# Fitting an antibody to a charged helix-and-loop site on a DUF1492 protein

A surface that mixes charges, hydrophobic side chains and exposed backbone poses a difficult chemical problem: a binder must cover its nonpolar parts without stripping the polar ones of hydrogen-bonding partners. The site considered here, on a DUF1492 domain-containing protein from Ligilactobacillus saerimneri, was of this kind. All structures and effects on binding reported here came from computation, and none from experiment.

Target sequence: MIPIDEKATIKKARQFLANDFQQFKALALSRYNMPSGMPSLVAVSGGAVDTVEKRQVAGVDAVAVVDAVRDTLGKMRPDNAKLIELKYINGVRVVDIACRIGYSERGTYKLINQALLEFGMLYGLIVWG

Starting antibody Fv: VH: QVQLKESGPGLVAPSQSLSITCTVSGFSDVPYNDNWVRQPPGKGLEWLGMINDDGETLYNSALKSRLSISKDNSKSQVFLKMNSLHTDDTARYYCARYRFFSRAYWGQGTTLTVSS VL: DIQMTQSPASLSASVGETVTITCRASGNIDNEVAWYQQKQGKSPQLLVYYASRLADGVPSRFSGSGSGTQYSLKINSLQPEDFGSYYCQHIFIAPGTFGGGTKLEIK

Predicted complex (target, then binder):
């Protein structure tokens, strides 16, 4: 049985949540804001076309990605899911998370890495060693 | 089953120091923090301080100069030390273990009386 | 530090009545509130955590609710054994402070 490469799995989960997911989250919010009657961006002299194209250029349904992340969080241990939510969904700075949970920043990063490992395993980002 | 049990001296003279031990059993999972809370007779609960599983501490700012919290992981024990005791420090002292986004577990408490 | 303002400080009610105790936090605590019952001479006993989750073995007549800065503990159909003191505590940010308590007396 090949063991999990935990460090690589954590790195892959971090890269997804910090980069790819943020782009899909932003695209999903833009789609939600359009039905509320609020224009997503001001389209003075042609900007609207670029905005719509950016929301759809990924070739991936941004809402489906956001829903899949929520489903994964629902399967995780509650403490770990909350850490991912704070850092990657709500954008709370690690220094502020540390303050909330009573840990140093270093200790907080350690806990977030444990949460990233679980996220990676459940979302399907496992790297085998 | 998570269990916490406090043990302390019961009676101490003013100006001396208090040392109370909290022994935790049936619980090994991190993360957690262990908290000390006291309750003077007929009064409410007062948070004193905490120590997490990494050994990092935080104290009630009004009492910080007199308090020290430490632990011995090999014995699953957490210690509260308070210096320069006053009769106002007479209270029931509790330890409680929290997982930071979920439920807490409390000990039965131990009574400290500070009198001459 | 976030402060918890609990009200009322004391409350008298008859068996069978429904009572509500409230806590107001000085800042958003994101549902990270616990409620405790304390009988005379006993340790605090957890009733509710994460604002609305009932602890194991707690009767369903107890319920918690709220969000943001406003939280409540409701006791339906008071029983004689519900007499005692009640405390809220936030665990949102260290230090986790307590409300001032509510002494519930049954008439």

Numbering is sequential along each chain and follows no antibody scheme. Antibody residues carry the prefix VH or VL, and unprefixed residues belong to the target.

The target's helices presented acidic D79, basic K82, R100 and K110, and hydrophobic L83, I101 and L111, while a loop supplied G102, Y103 and S104. Initially, VH F100 and VH F101 covered the hydrophobic residues, CDR-H2 met the loop, and VL D30 and VL E32 formed salt bridges. A script chose the mutations, and each variant was built from and compared with the incumbent, the best design up to that point.

## 1. VH D54T and VL I93K

With VH D54T and VL I93K together, predicted binding was reduced, and the starting design remained the incumbent. VH D54 in CDR-H2 had rested against Y103, and VL I93 in CDR-L3 against C99 and R100. The variant could not be placed reliably on the target. A lysine beside R100 might have been repelled, but the two mutations were not separated.

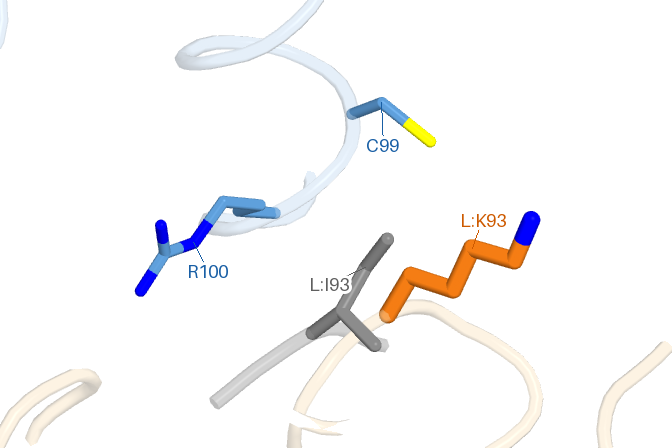
VL I93K beside target C99 and R100, with the old side chain gray, the new one orange and target residues blue. The close-ups each come from a single predicted structure, whose polar contacts are dashed; the text follows the consensus of the predictions, so the two can differ.

## 2. VH F101R

VH F101R greatly improved predicted binding and became the incumbent. At this CDR-H3 position, phenylalanine had contacted K82, L83 and I101. Arginine formed a salt bridge with D79 and lay against I101 and Y103, probably suiting the site because it combines an aliphatic stem with a hydrogen-bonding tip.

The pose also shifted. VH P31 reached G107 and K110, and VH N33 replaced VH N52 in bonding to the G102 backbone, while VH Y32 and VH D53 lost hydrogen bonds to Y103. The gain may therefore have owed something to the whole rearrangement.

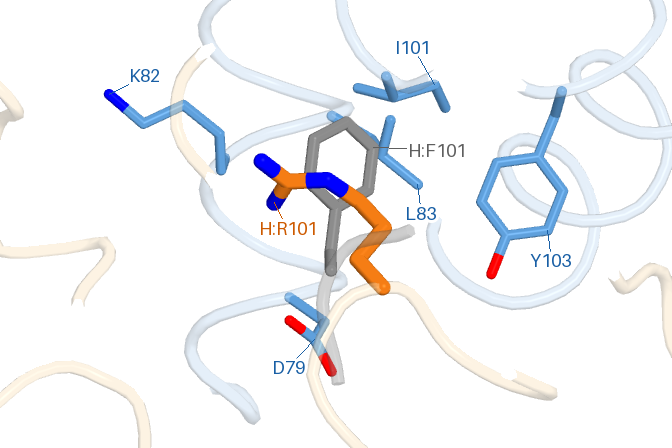
VH F101R near target D79, K82, L83, I101 and Y103, with the old binder laid onto the new pose.

## 3. VH N33I

Under VH N33I, predicted binding was sharply reduced. The CDR-H1 asparagine had hydrogen-bonded to the G102 backbone and touched Y103. Isoleucine contacted both residues, but its side chain could not form that bond. Although VH N52 took over the bond, the salt bridges from VH R101 to D79 and from VH D54 to R106 disappeared. A polar side chain here apparently helped position the wider interface.

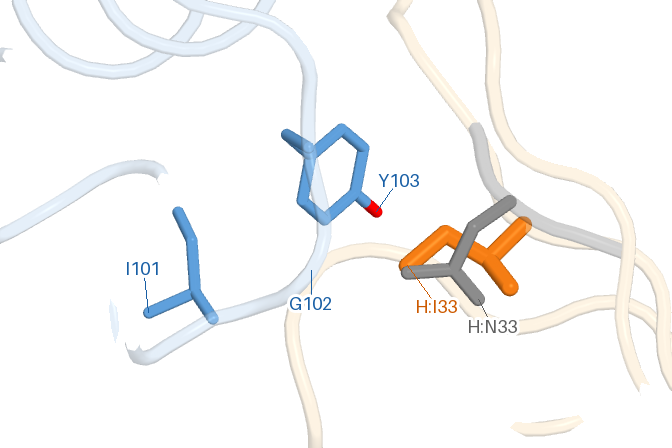
VH N33I beside target I101, G102 and Y103.

## 4. VH D53S

VH D53S strongly reduced predicted binding. The CDR-H2 aspartate had hydrogen-bonded to S104, and the variant adopted no dependable pose. Serine can also form hydrogen bonds, so the loss suggested a need for the reach or charge of the carboxylate.

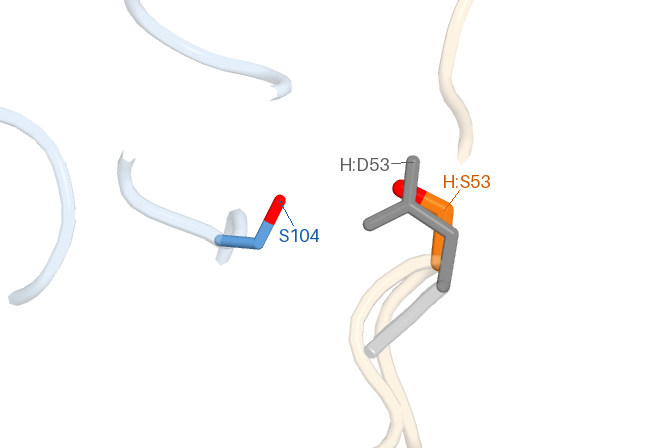
VH D53S near target S104, with the variant laid onto the earlier design's pose.

## 5. VH S102D

The mutation VH S102D left predicted binding much reduced. Serine in CDR-H3 had hydrogen-bonded to D79, whereas aspartate made no consistent target contact. VH Y98 also lost its backbone bond to Y103, and VH R101 left I101, although VH F100 gained packing. Exchanging a hydroxyl for a negative charge beside D79 probably turned attraction into repulsion.

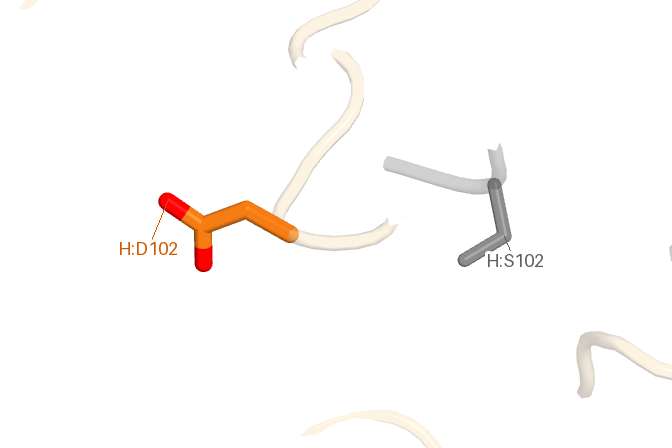
VH S102D, with the old binder laid onto the new pose and no target residue close enough to be drawn.

## 6. VH L58K and VH R101L

Combining VH L58K with VH R101L greatly reduced predicted binding. VH position 58, in CDR-H2, had no lasting target contact with either side chain. VH L101 lay against D79 and K82, giving up the arginine's salt bridge and its contacts with I101 and Y103. Placing hydrocarbon against two charges seemed the likelier cause, though this pair alone could not establish it.

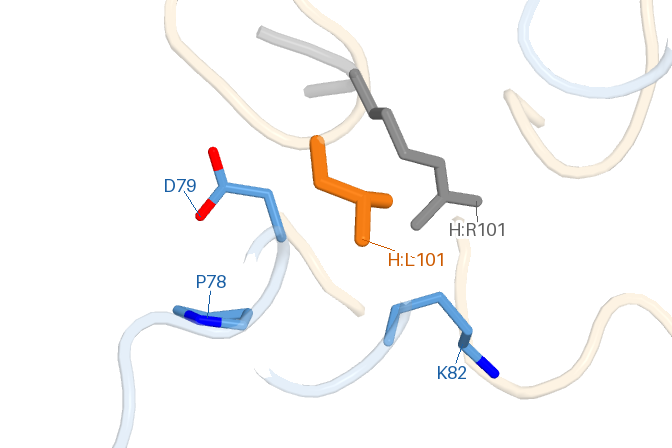
VH R101L near target P78, D79 and K82, with the old binder laid onto the new pose.

## 7. VH P31A

For VH P31A, predicted binding was reduced. The CDR-H1 proline had touched Y103, G107, K110 and L111. Alanine kept all but K110, which VH V30 picked up, and the salt bridge from VH R101 to D79 was lost. The smaller side chain may have filled the space between the target's loop and helix less well.

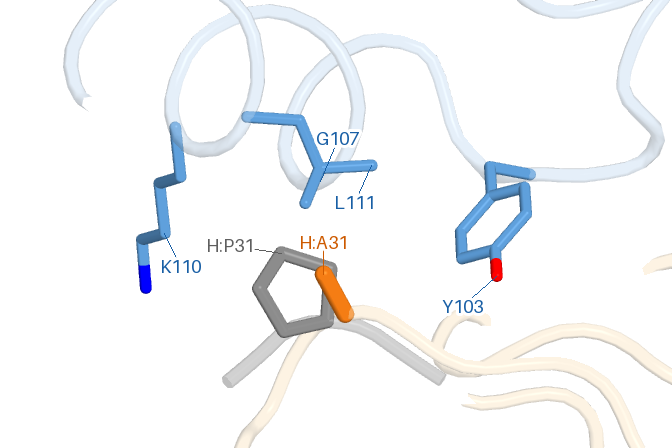
VH P31A among target Y103, G107, K110 and L111.

## 8. VH N33R, VH F100Y and VL I93L

When VH N33R, VH F100Y and VL I93L were combined, predicted binding was severely reduced, and no reliable complex emerged. In the incumbent, VH N33 bonded to the G102 backbone, the VH F100 backbone bonded to Y103, and VL I93 touched R100. Arginine may have been too long for the asparagine's place, but any of the mutations could have contributed.

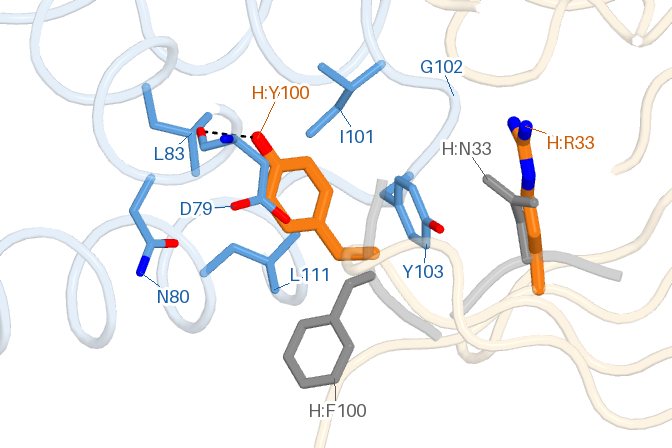
VH F100Y and VH N33R near target D79, L83, I101, G102, Y103 and L111.

## 9. VL Y50R and VL F92A

The pair VL Y50R and VL F92A reduced predicted binding by a wide margin. VL Y50 in CDR-L2 had covered P78 and D79 and hydrogen-bonded to D79. VL F92 in CDR-L3 had lain against R100 and bonded to it through the backbone. The new pose was too uncertain to interpret, but removing both rings plausibly cost the light chain much of its contact surface.

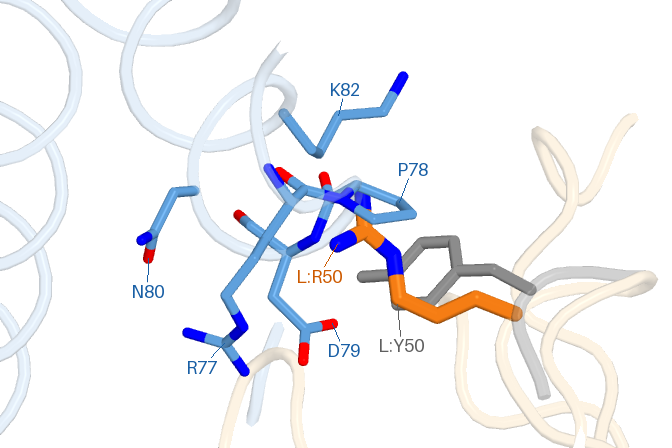
VL Y50R near target R77, P78, D79 and K82, with the variant laid onto the earlier design's pose.

## 10. VH R101L

On its own, VH R101L greatly reduced predicted binding, this time without a credible pose. Leucine could not reproduce the arginine's polar interaction with D79. The mutation was thus sufficient for a large loss without the VH L58K that accompanied it in variant 6.

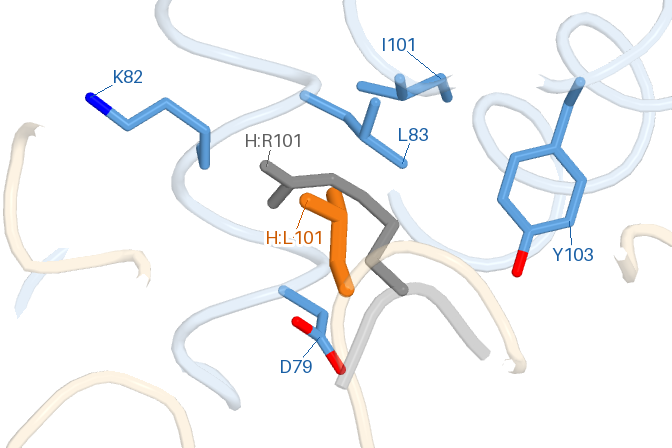
VH R101L near target D79, K82, L83, I101 and Y103, with the variant laid onto the earlier design's pose.

## 11. VH P31R, VH Y98W and VL R53L

Predicted binding under VH P31R, VH Y98W and VL R53L was heavily reduced. These replaced the proline against the K110 helix, a CDR-H3 tyrosine whose backbone bonded to Y103, and a CDR-L2 arginine touching P78. Repulsion from K110 or crowding by tryptophan was conceivable, but the placement was unreliable and no single cause could be identified.

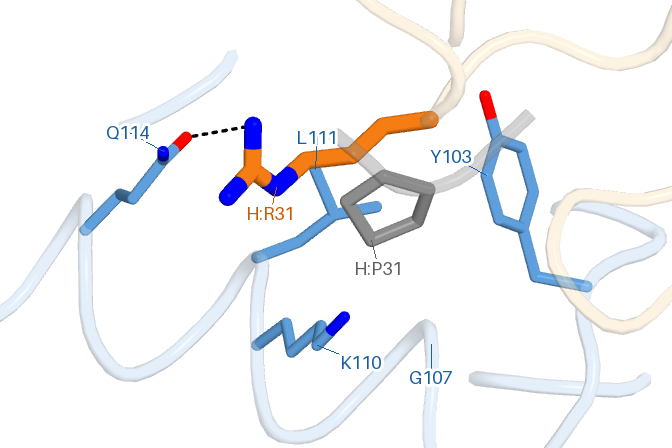
VH P31R near target Y103, G107, K110, L111 and Q114.

## 12. VL Y50R and VL R53G

VL Y50R with VL R53G also reduced predicted binding greatly and yielded no trustworthy pose. Both original CDR-L2 side chains had contacted P78. Glycine offered no side chain to do so, and arginine, although opposite in charge to D79, lacked the ring that lets tyrosine lie against a proline.

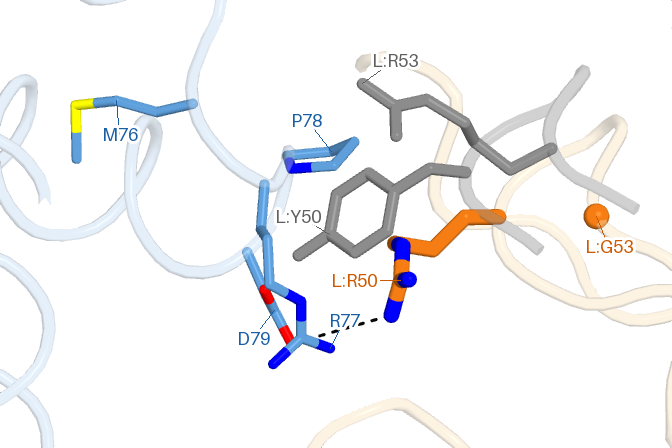
VL Y50R and VL R53G near target M76, R77, P78 and D79.

## 13. VH S102G and VL Y50T

With VH S102G and VL Y50T, predicted binding was again much reduced, and the pose was undetermined. Both original residues had hydrogen-bonded to D79. Glycine removed one hydroxyl, and threonine probably held the other too close to the backbone to reach. Every replacement of VL Y50 so far had fared poorly, though always alongside another mutation.

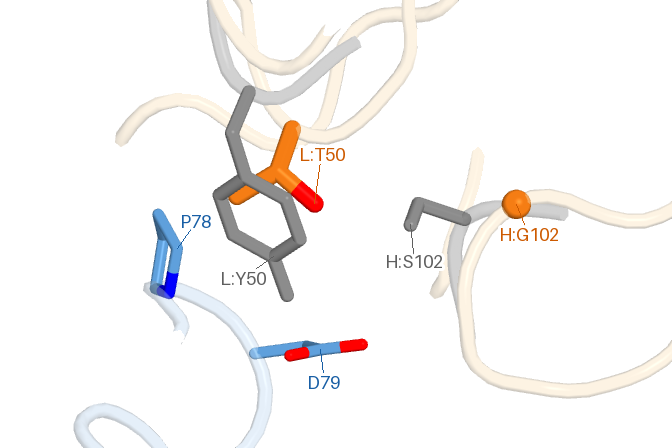
VL Y50T and VH S102G near target P78 and D79.

## 14. VH M50Q, VH F100M and VL R53N

Together, VH M50Q, VH F100M and VL R53N improved predicted binding, and all were carried into the new incumbent. VH Q50 in CDR-H2 only grazed G102, where methionine had packed, and VL N53 preserved the contact with P78. VH M100 kept the backbone bond to Y103 and added packing against D79, L83, I101 and L111. A flexible side chain may have fitted this hydrophobic patch better than a rigid ring, although its contribution was not isolated.

VH D53 and VH D54 gained hydrogen bonds to S104. VH R101 exchanged its D79 salt bridge for a backbone hydrogen bond, so the ion pair was evidently not indispensable.

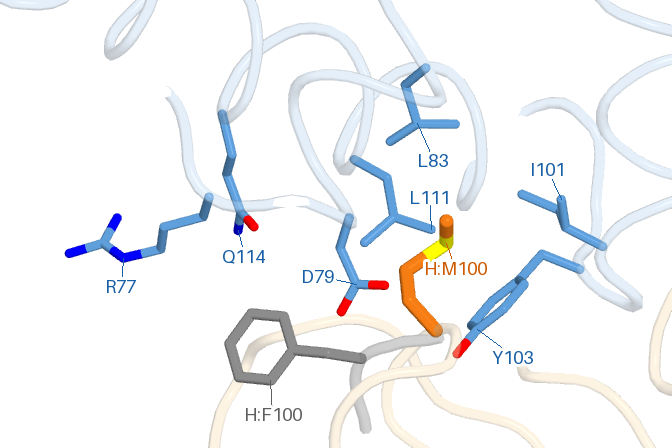
VH F100M among target R77, D79, L83, I101, Y103, L111 and Q114.

## 15. VH R101F and VL F92Y

Introducing VH R101F and VL F92Y strongly reduced predicted binding. Phenylalanine touched D79, K82, L83, L86 and I101, but lacked the arginine's hydrogen bonds to the R100 and I101 backbone. The bonds from VH R101 and VH S102 to D79, and from VH D53 to the S104 backbone, also vanished. VL Y92 stayed against R100 and added a backbone bond. Broader packing apparently could not replace the polar network.

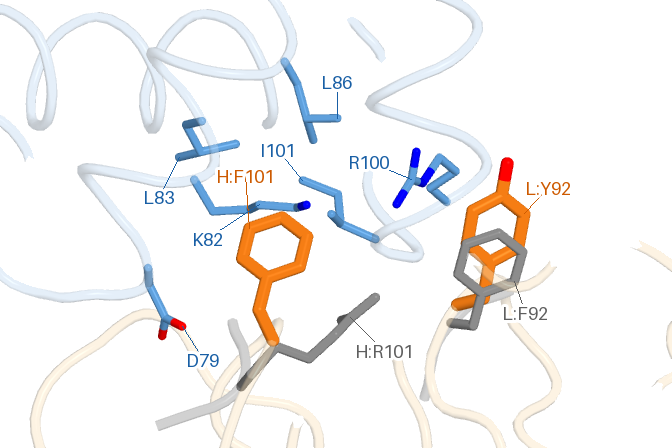
VH R101F and VL F92Y near target D79, K82, L83, L86, R100 and I101.

## 16. VL F92Y

By itself, VL F92Y reduced predicted binding, though less severely, implicating VH R101F in the preceding larger loss. Tyrosine again lay against R100 and gained the backbone bond, which did not explain the decline. More distant changes may have mattered, since VH D54 lost its bond to S104 and VH M100 left I101.

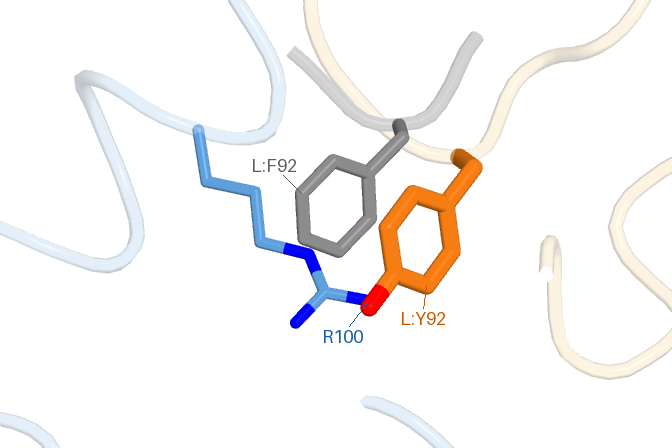
VL F92Y beside target R100.

## 17. VH P31L and VH R99Y

With VH P31L and VH R99Y, predicted binding was improved, and the variant became the incumbent. VH L31 kept contact with Y103, G107 and K110, relinquished L111, and gained a backbone hydrogen bond to Y103. Unlike proline, leucine has a backbone NH to donate. In CDR-H3, VH R99 had only brushed D79 and Y103, whereas tyrosine covered L111 and hydrogen-bonded to Q114. These gains plausibly outweighed lost contacts from VH N33, VH N52 and VH D54, but neither mutation could be credited alone.

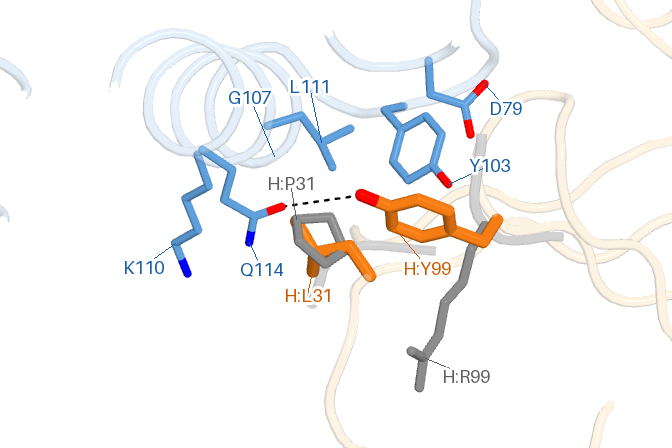
VH P31L and VH R99Y near target D79, Y103, G107, K110, L111 and Q114.

## The resulting design

Variant 17 was the best overall, with a confidently modelled interface and predicted binding greatly improved over the start. It carried VH P31L, VH M50Q, VH R99Y, VH F100M, VH F101R and VL R53N.

Final antibody Fv: VH: QVQLKESGPGLVAPSQSLSITCTVSGFSDVLYNDNWVRQPPGKGLEWLGQINDDGETLYNSALKSRLSISKDNSKSQVFLKMNSLHTDDTARYYCARYYMRSRAYWGQGTTLTVSS VL: DIQMTQSPASLSASVGETVTITCRASGNIDNEVAWYQQKQGKSPQLLVYYASNLADGVPSRFSGSGSGTQYSLKINSLQPEDFGSYYCQHIFIAPGTFGGGTKLEIK

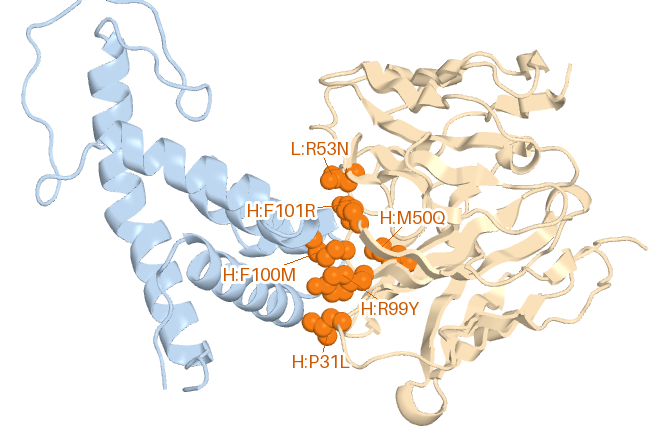
The whole final complex, with the target pale blue, the binder pale orange and side chains that differ from the start as orange spheres.

## What the target wants from a binder

The predictions favored hydrogen-bonding partners for D79 and the exposed backbone from R100 to S104. Single mutations gave the clearest support to arginine at VH 101, serine at VH 102, asparagine at VH 33 and aspartate at VH 53.

Around this polar core, the favored design placed flexible VH M100 against L83, I101 and L111, VH L31 against Y103 and the K110 helix, and VH Y99 between L111 and Q114, although these arrived in combinations. VL Y50 covered P78 and bonded to D79, and VL F92 lay against R100. Acidic VL D30 and VL E32 paired with K82 and R100 but were never varied.

The predictions disfavored a negative charge at VH 102 beside D79, a shortened side chain at VH 31 or VH 53, and tyrosine at VL 92. Most consistently, they disfavored hydrophobic replacements at VH 33 and VH 101, even when those made plenty of contact with the target.